# Replacements in a nanobody against a plasmid stabilization protein

The target was a plasmid stabilization protein from Gammaproteobacteria, possibly a single domain of it.

Target sequence: MSLSINILRGAEQDLNDLKKYLLREFSVGAWQNSYQLIKQGLAQISSFPESGSIPPELEHLGFSNYKQIIVGKNRIIYELNNAAIYVHIICDVRRDMPTLLNKRLFLS

Starting nanobody: DVQLQESGGGLVQAGGSLRLSCAASGSTGSIVVRGWWRQAPGKEREFVARITKQGRPYLADSVKGRFTISIDSAENTLALQMNRLKPEDTAVYYCFAYEYRTYWGQGTQVTVSS

This is the structural model for those sequences.
């Protein structure tokens, strides 16, 4: 684990929303499993920050310092900047990405 | 729909400057990212710079410190100020604008002579 990870406010809210959704609609076990996979993904990003891929939705817009990994049914979208990692988004892989990207990256 | 028109290209000596402009027309209120790509003959196109609606620029490493990107929102015009130009900067420069799809201009030629 060579780089620190900074979970931005939007991504913290994403985690809270995921927890609420899974507890309400599924089970404690479903939440615990998803959270464990997300934690493992964050550890992977910390150890191998360059191993993520550029999100397809961002590739042609010049956001090459933004990467993603897939963990279970979720994406983690993060920014690598000056040897620090900023997690912007944690969302279901089926999420409407143009709307979320506009809100989190382009308009904030 | 959005229409984009580049201008300001031309021939300049190495070390010189040019300012490219990209005028946007049509339904431009939802554009959230604007920027520039370039393509030299026989090469793959290369990202140059983009700027968000909030004014947050990002430039490719090859042009950082020499190029500046800006938006004049009163004129709905994207600009690329190119200083200390090098022969390697010779290319067709394309502007783009993004909302939920990407719109492209037709390109403007920049030629930097040694």
């Amino acid at each position: 684990m060579s780089l620190s990870i900074n979970i931005l406010r939007g991504a913290e809210q994403d985690l809270n929303d995921l927890k609420k959704y899974l507890l309400r609609e599924f089970s404690v076990g479903a939440w615990q499993n998803s959270y464990q996979l997300i934690k493992q993904g964050l550890a992977q990003i910390s150890s191998f920050p360059e191993s993520g891929s550029i999100p397809p939705e961002l590739e042609h817009l010049g956001f090459s310092n933004y990467k993603q990994i897939i963990v279970g049914k979720n994406r983690i979208i993060y920014e690598l900047n000056n040897a620090a990692i900023y997690v912007h988004i944690i969302c279901d892989v089926r999420r409407d990405m143009p709307t979320l990207l506009n809100k989190r990256l382009f308009l904030s | 729909d959005v229409q984009l028109q580049e201008s300001g290209g031309g021939l300049v000596q190495a070390g010189g400057s040019l300012r490219l402009s990209c005028a946007a027309s049509g339904s431009t209120g939802s554009i959230v990212v604007r920027g520039w790509w370039r393509q030299a003959p026989g090469k793959e196109r290369e990202f140059v710079a983009r700027i968000t609606k909030q004014g947050r620029p990002y430039l490719a490493d090859s042009v950082k410190g020499r190029f500046t990107i800006s938006i004049d929102s009163a004129e709905n015009t994207l600009a690329l100020q190119m200083n200390r130009l090098k022969p390697e900067d010779t290319a067709v420069y394309y502007c783009f604008a993004y909302e939920y799809r990407t719109y492209w201009g037709q390109g403007t030629q920049v030629t930097v002579s040694s």

The site had two parts: a target loop comprising His60, Leu61, Gly62 and Phe63, and a helix carrying Asn102 and Phe106 that led into the C-terminal tail at Leu107. The binder's framework met the loop, while its three complementarity-determining regions (CDRs) spread across this largely hydrophobic patch.

All structures, and every judgment of whether binding rose, fell or held, came from computation rather than measurement. Numbering is sequential along each chain. Replacements were always in the binder, and each mutant was built from and compared with the baseline, the best design up to that point.

## Arginine 50 to valine, tyrosine 98 to glutamine, glutamate 99 to leucine

Arg50 in CDR2 lay against target Gly62 and Phe63. In CDR3, Tyr98 bridged target Leu61 and Phe106, while Glu99 grazed Asn102. Carrying these replacements, the binder was predicted to bind less well than the baseline. No reliable pose emerged, though shortening two contacting side chains plausibly cost packing.

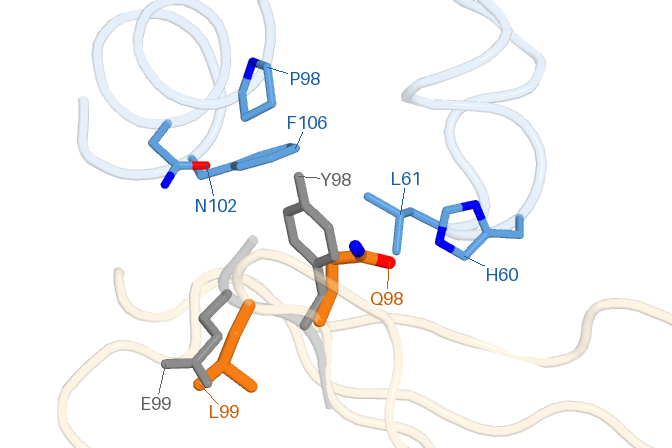
Tyrosine 98 to glutamine and glutamate 99 to leucine on the baseline pose, with old side chains gray, new ones orange, and target residues including Leu61 and Phe106 blue. In every panel, a dashed line is a polar contact in that particular model; the text counts only contacts that most of the models share.

## Arginine 56 to asparagine

Arg56 in CDR2 only brushed the target's last residue, Ser108. The mutant's computed affinity came out about even with the baseline, which was kept. Its placement was uncertain, but the arginine apparently contributed little.

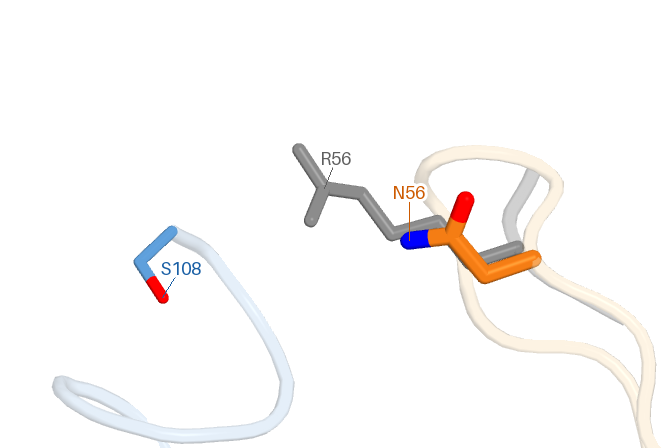
Arginine 56 to asparagine, with target Ser108.

## Valine 32 to isoleucine, arginine 50 to asparagine, tyrosine 58 to phenylalanine

Val32 in CDR1 touched target Asn102, Phe106 and Leu107; Arg50 and Tyr58 in CDR2 both met the target loop at Gly62. Introducing the replacements roughly preserved predicted affinity, and they were not adopted.

Asn50 hydrogen-bonded to the backbone of target Leu61 and joined Phe58 against target Phe63. Binder Phe47 gained target Leu61, while Ile32 lost target Leu107. Gains and losses may have cancelled.

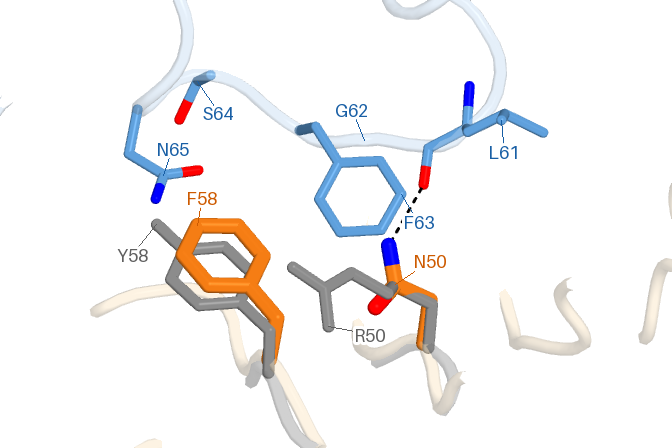
Arginine 50 to asparagine and tyrosine 58 to phenylalanine, beside target Leu61 through Asn65.

## Valine 33 to tryptophan, tyrosine 58 to glutamine, tyrosine 98 to methionine

Val33 in CDR1 sat against target Phe63 and Phe106, and the two tyrosines covered target Leu61, Gly62 and Phe106. My read of the prediction was a probable loss in affinity. The complex could not be modelled with confidence; tryptophan may have crowded the target's phenylalanines, but two tyrosine rings also disappeared.

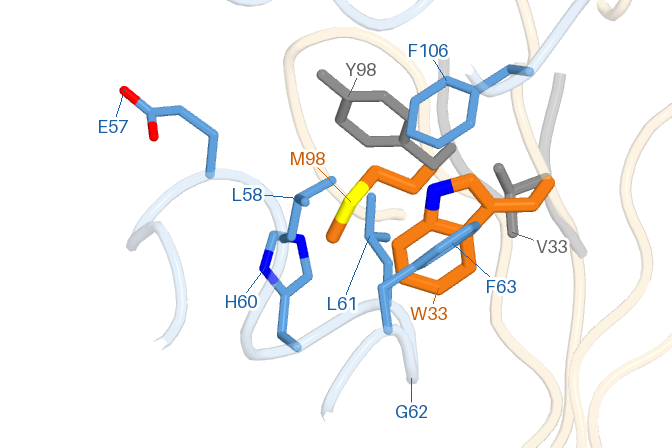
Valine 33 to tryptophan and tyrosine 98 to methionine on the baseline pose, near target Leu61, Phe63 and Phe106.

## Valine 33 to proline, threonine 52 to serine, phenylalanine 96 to isoleucine

Thr52 in CDR2 just reached the two target phenylalanines that Val33 contacted, and Phe96 in CDR3 rested on target Leu61. In this mutant, the modelled association was weaker than in the baseline. Without a dependable structure, I could only suspect poorer hydrophobic packing or a CDR1 distorted by proline.

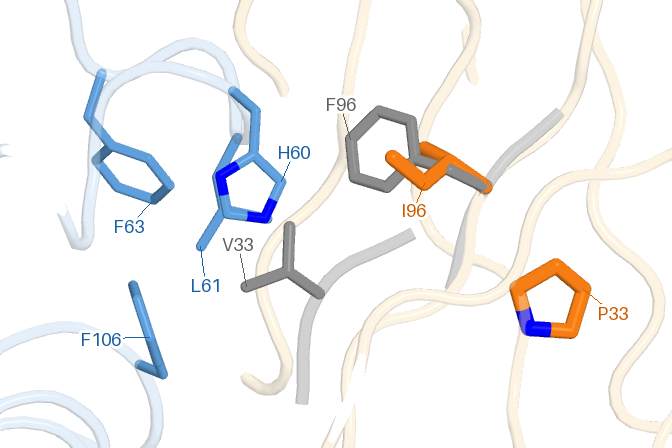
Valine 33 to proline and phenylalanine 96 to isoleucine on the baseline pose, near target Leu61, Phe63 and Phe106.

## Tyrosine 58 to glutamate, tyrosine 98 to proline

Tyr58 covered target Gly62, and Tyr98 spanned target Leu61 and Phe106. Carrying both replacements, the binder was impaired in predicted binding and had no convincing pose. Neither a carboxylate nor a proline offers a broad aromatic face, which may have been the problem.

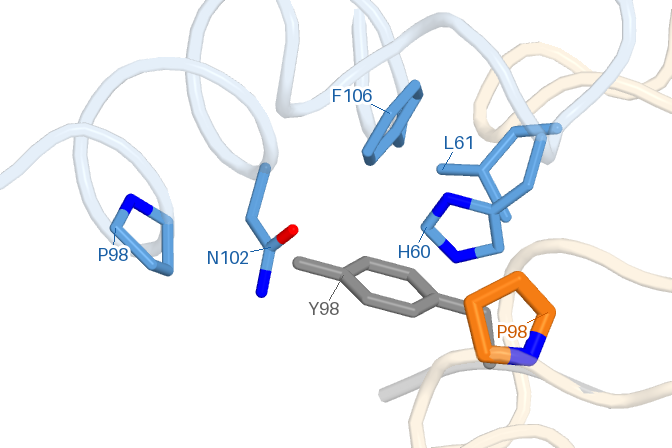
Tyrosine 98 to proline on the baseline pose, near target Leu61 and Phe106.

## Arginine 50 to proline

Arg50 ran alongside target Gly62 and Phe63. The proline mutant's computed affinity came out behind the baseline. Its geometry was unresolved, but proline lacks both arginine's reach and a backbone NH, so it may have sacrificed contact and disturbed the binder's strand.

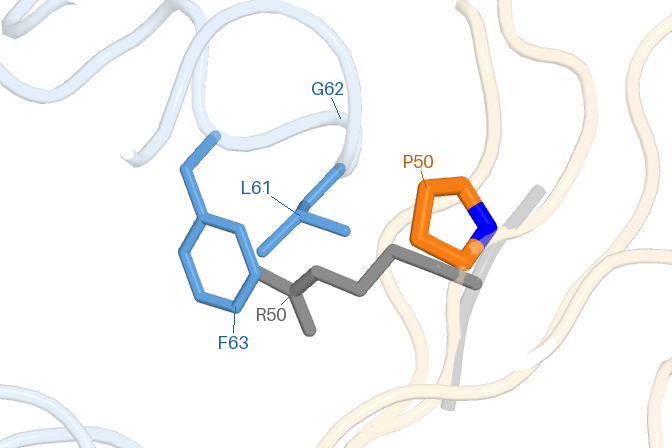
Arginine 50 to proline on the baseline pose, beside target Leu61, Gly62 and Phe63.

## Valine 32 to isoleucine, arginine 50 to glycine, tyrosine 98 to phenylalanine

Val32 contacted the target's helix and tail, Arg50 its loop, and Tyr98 both loop and helix. Introducing these replacements lowered predicted affinity and left the pose uncertain. Ile32 had appeared in a neutral mutant, so I suspected the missing side chain at 50 or the missing hydroxyl at 98.

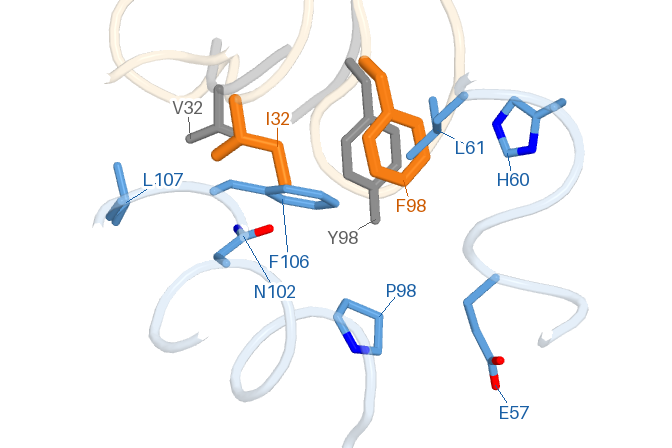
Tyrosine 98 to phenylalanine and valine 32 to isoleucine on the baseline pose, near target Leu61, Asn102 and Phe106.

## Tyrosine 58 to histidine, threonine 102 to glycine

Tyr58 lay on target Gly62, and the binder's Thr102 in CDR3 hydrogen-bonded to target His60. I read the computed result as a probable loss in affinity. No trustworthy contacts were available; a smaller ring, a lost hydrogen bond or a floppier CDR3 could each have contributed.

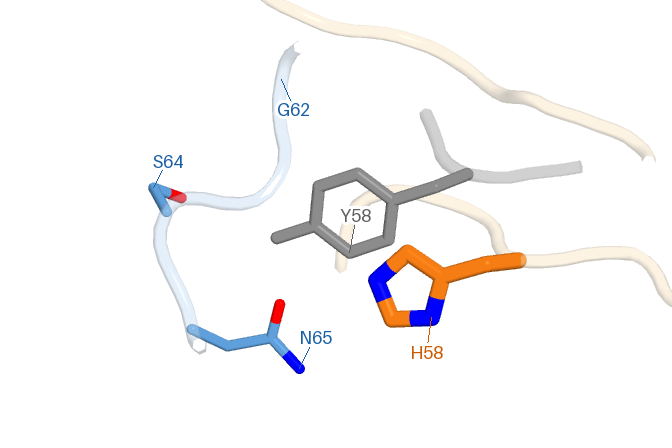
Tyrosine 58 to histidine, with target Gly62, Ser64 and Asn65.

## Valine 32 to aspartate, phenylalanine 96 to tryptophan

Val32 nestled against target Asn102, Phe106 and Leu107, and Phe96 against target Leu61. In this mutant, binding was predicted to be weaker than in the baseline. With no settled pose, a charge beside hydrophobic residues and an oversized ring were both possible explanations.

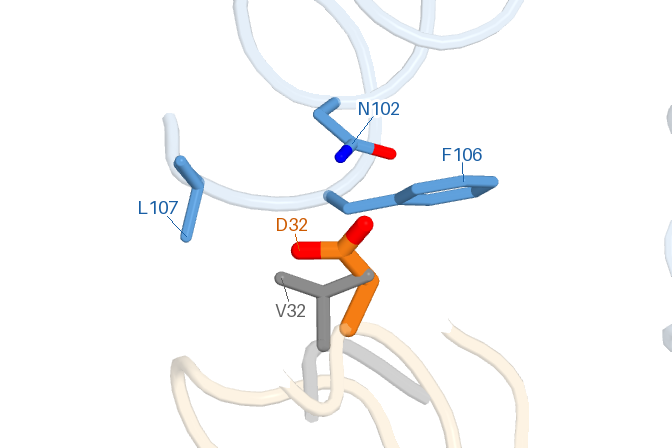
Valine 32 to aspartate on the baseline pose, near target Asn102, Phe106 and Leu107.

## Valine 32 to glutamine, tyrosine 58 to threonine, tyrosine 98 to arginine

Val32 and Tyr98 shared target Phe106, while Tyr58 touched target Gly62. Carrying all three replacements, the binder was expected to bind less well than the baseline. It could not be placed reliably, but polar side chains were probably poor partners for target Leu61 and Phe106.

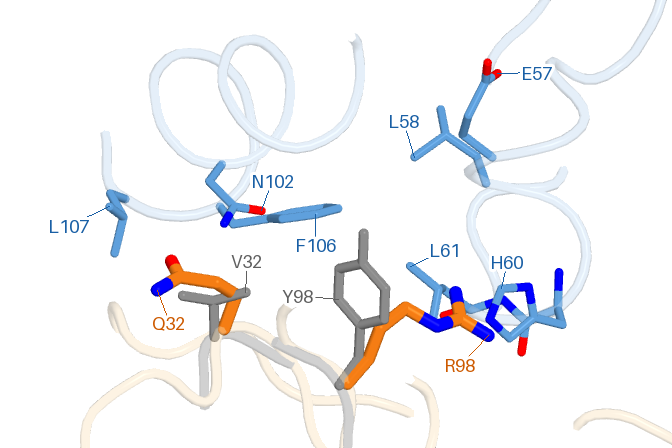
Tyrosine 98 to arginine and valine 32 to glutamine on the baseline pose, near target Leu61 and Phe106.

## Glutamine 54 to asparagine

Gln54 in CDR2 leaned on target Leu107 and hydrogen-bonded to its backbone. The mutant's predicted affinity came out about even, leaving the starting design as the baseline. Asn54 bonded to the backbone of target Ser108 instead, apparently a fair exchange.

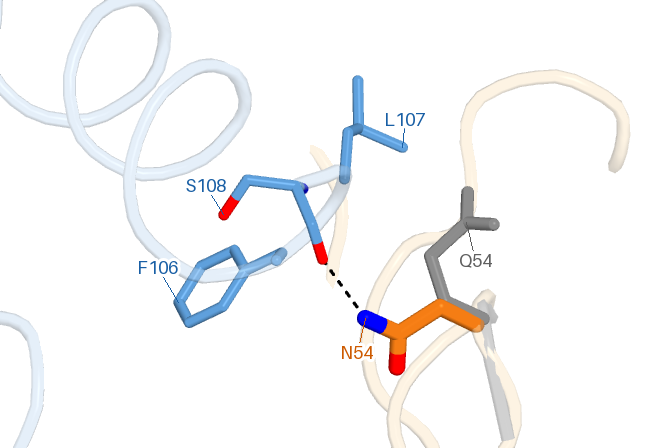
Glutamine 54 to asparagine, beside target Phe106, Leu107 and Ser108.

## Threonine 52 to leucine, glutamine 54 to leucine

Thr52 skimmed target Phe63 and Phe106, while Gln54 held the backbone of target Leu107. Introducing the two leucines greatly raised predicted affinity, and this mutant became the baseline.

Leu52 now pressed against target Phe106, whereas Leu54 only grazed target Leu107 and Ser108. Binder Thr102 lost its hold on target His60. Better burial of Phe106 by a longer, nonpolar side chain seemed the likeliest reason, although neither leucine was tested alone.

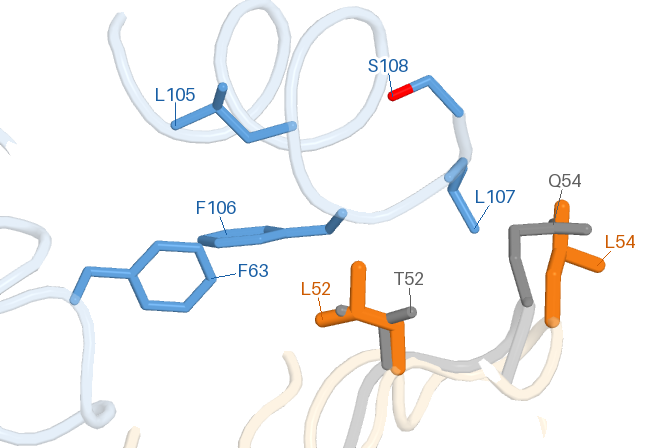
Threonine 52 to leucine and glutamine 54 to leucine, with target Phe63 and Leu105 through Ser108.

## Arginine 50 to valine, leucine 52 to tyrosine

In the new baseline, Arg50 hydrogen-bonded to the backbone of target Gly62 and touched Phe63, while Leu52 met target Phe106. My read of the prediction was probably a large loss in affinity. No credible pose remained. Valine's side chain could not supply that hydrogen bond, and tyrosine may have been too bulky for leucine's place.

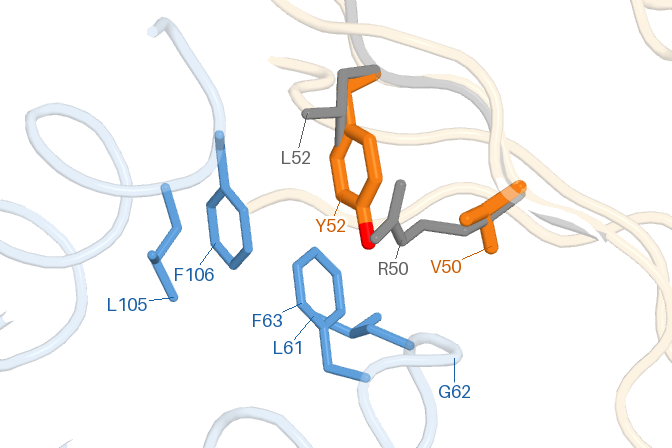
Leucine 52 to tyrosine and arginine 50 to valine on the baseline pose, near target Gly62, Phe63 and Phe106.

## Tyrosine 58 to arginine, tyrosine 98 to phenylalanine

Tyr58 now rested on target Asn65, and Tyr98 still bridged target Leu61 and Phe106. In this mutant, modelled binding was weaker than in the baseline.

Yet Phe98 kept both partners, Arg58 added a hydrogen bond to target Asn65, and binder Thr102 regained target His60. The contacts did not explain the loss.

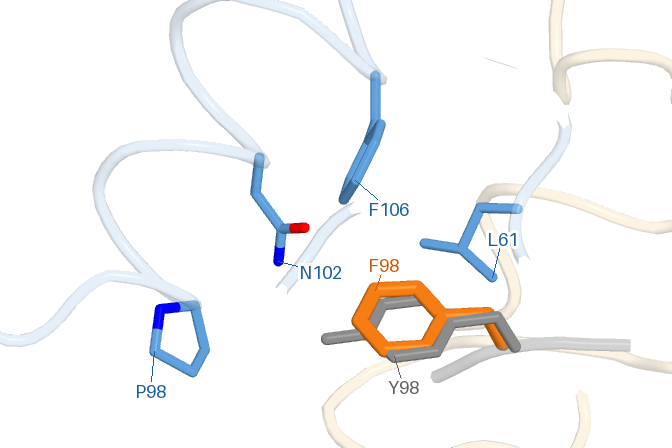
Tyrosine 98 to phenylalanine, with target Leu61, Pro98, Asn102 and Phe106.

## Arginine 56 to serine

Arg56 still made only glancing contact with target Ser108. Carrying serine, the binder was essentially unchanged in predicted binding, and the baseline stayed. Ser56 found no consistent partner, again suggesting that the arginine was dispensable.

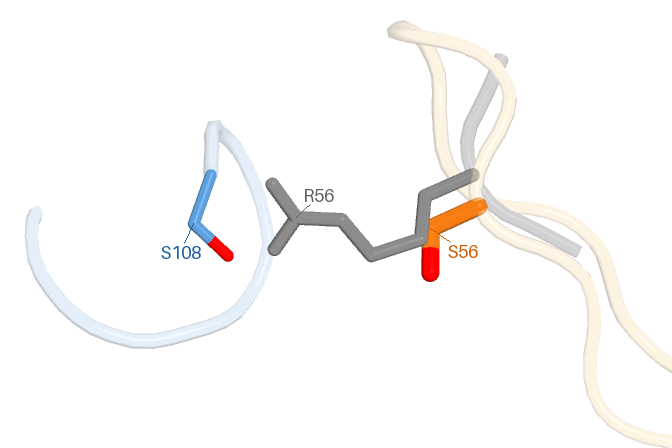
Arginine 56 to serine, with target Ser108.

## Valine 32 to tyrosine, arginine 56 to serine, tyrosine 100 to glycine

Val32 touched target Phe106 and Leu107, Arg56 brushed target Ser108, and Tyr100 in CDR3 had no persistent contact. The mutant's computed affinity came out ahead, and all three replacements entered the baseline.

Tyr32 reached target Asn102 as well, and Gly100 grazed target Pro98. CDR2 gained backbone-to-backbone hydrogen bonds, from Lys53 to target Phe106 and from Leu54 and Ser56 to target Ser108, against which Leu52 and Ser56 also packed. Wider coverage of the helix and pairing with the tail probably helped. Ser56 alone had been neutral, so the gain apparently needed at least one of the other replacements.

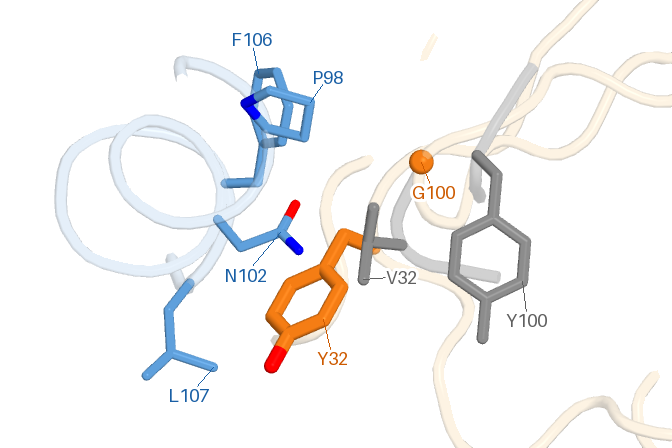
Valine 32 to tyrosine and tyrosine 100 to glycine, with target Pro98, Asn102, Phe106 and Leu107.

## Glutamate 99 to alanine

Glu99 in CDR3 made no lasting contact with the target in this baseline. Introducing alanine raised predicted affinity, and the replacement was carried forward.

Ala99 had no regular partner either. Target His60 exchanged binder Thr102 for framework Trp104, and Tyr32 let go of target Leu107. The benefit was presumably indirect, perhaps through charge or CDR3 conformation; the contacts did not settle it.

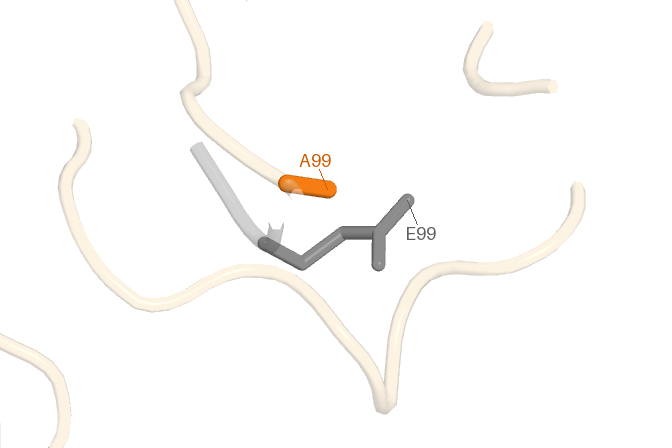
Glutamate 99 to alanine, with no target residue near enough to draw.

## Leucine 52 to arginine, serine 56 to tyrosine

Leu52 by now lay among target Phe63, Phe106 and Ser108, and Ser56 paired with the backbone of that serine. I read the computed result as probably a large loss in affinity.

Arg52 still touched both phenylalanines and hydrogen-bonded to the backbone of target Leu105, Tyr56 lay against target Ser108, and CDR1 gained some packing. However, the backbone hydrogen bonds from binder positions 53, 54 and 56 disappeared. Losing that pairing and bringing a charge into a hydrophobic patch likely outweighed the gains.

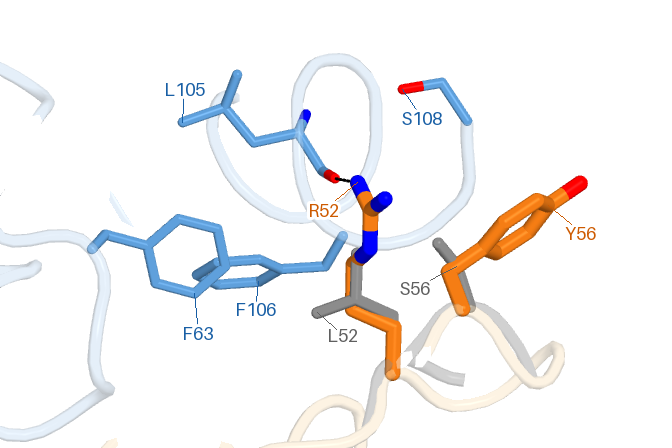
Leucine 52 to arginine and serine 56 to tyrosine, with target Phe63, Leu105, Phe106 and Ser108.

## The final design and what the predictions favored

The best design was the Ala99 mutant, which also carried Tyr32, Leu52, Leu54, Ser56 and Gly100. It was predicted to bind far better than the start, with a confidently modelled interface.

Final sequence: DVQLQESGGGLVQAGGSLRLSCAASGSTGSIYVRGWWRQAPGKEREFVARILKLGSPYLADSVKGRFTISIDSAENTLALQMNRLKPEDTAVYYCFAYAGRTYWGQGTQVTVSS

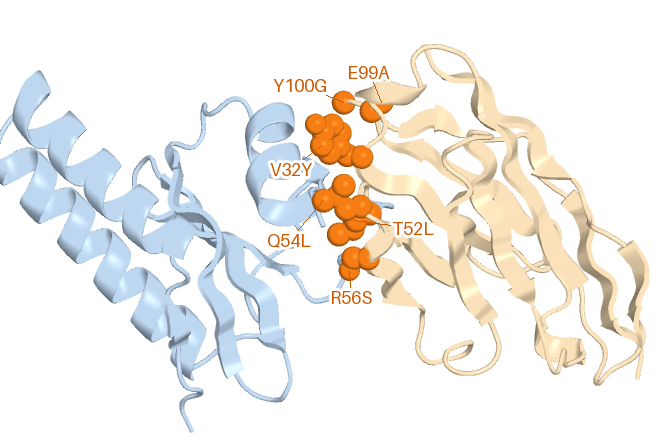
The final complex, with the target pale blue, the binder pale orange, and side chains that differ from the start as orange spheres.

The predictions favored hydrophobic and aromatic cover around target Phe106, supplied by binder Tyr32, Val33, Leu52 and Tyr98, with Phe96 and Tyr98 covering target Leu61. They also favored a CDR2 whose backbone, from Lys53 through Ser56, could pair with target Phe106 and Ser108.

Along the target loop, binder Trp37 and Trp104 held His60, and Phe47 covered Gly62. Binder position 50 appeared to suit a side chain able to hydrogen-bond to that loop's backbone: arginine was retained and asparagine tolerated in one combination, whereas mutants with valine, glycine or proline fell behind.

The predictions argued against arginine or tyrosine at binder position 52, aspartate or glutamine at 32, and replacing Val33, Phe96 or Tyr98. At 58, only the phenylalanine mutant kept pace with tyrosine. All of those replacements came in combinations, so the individual cautions remained inferences.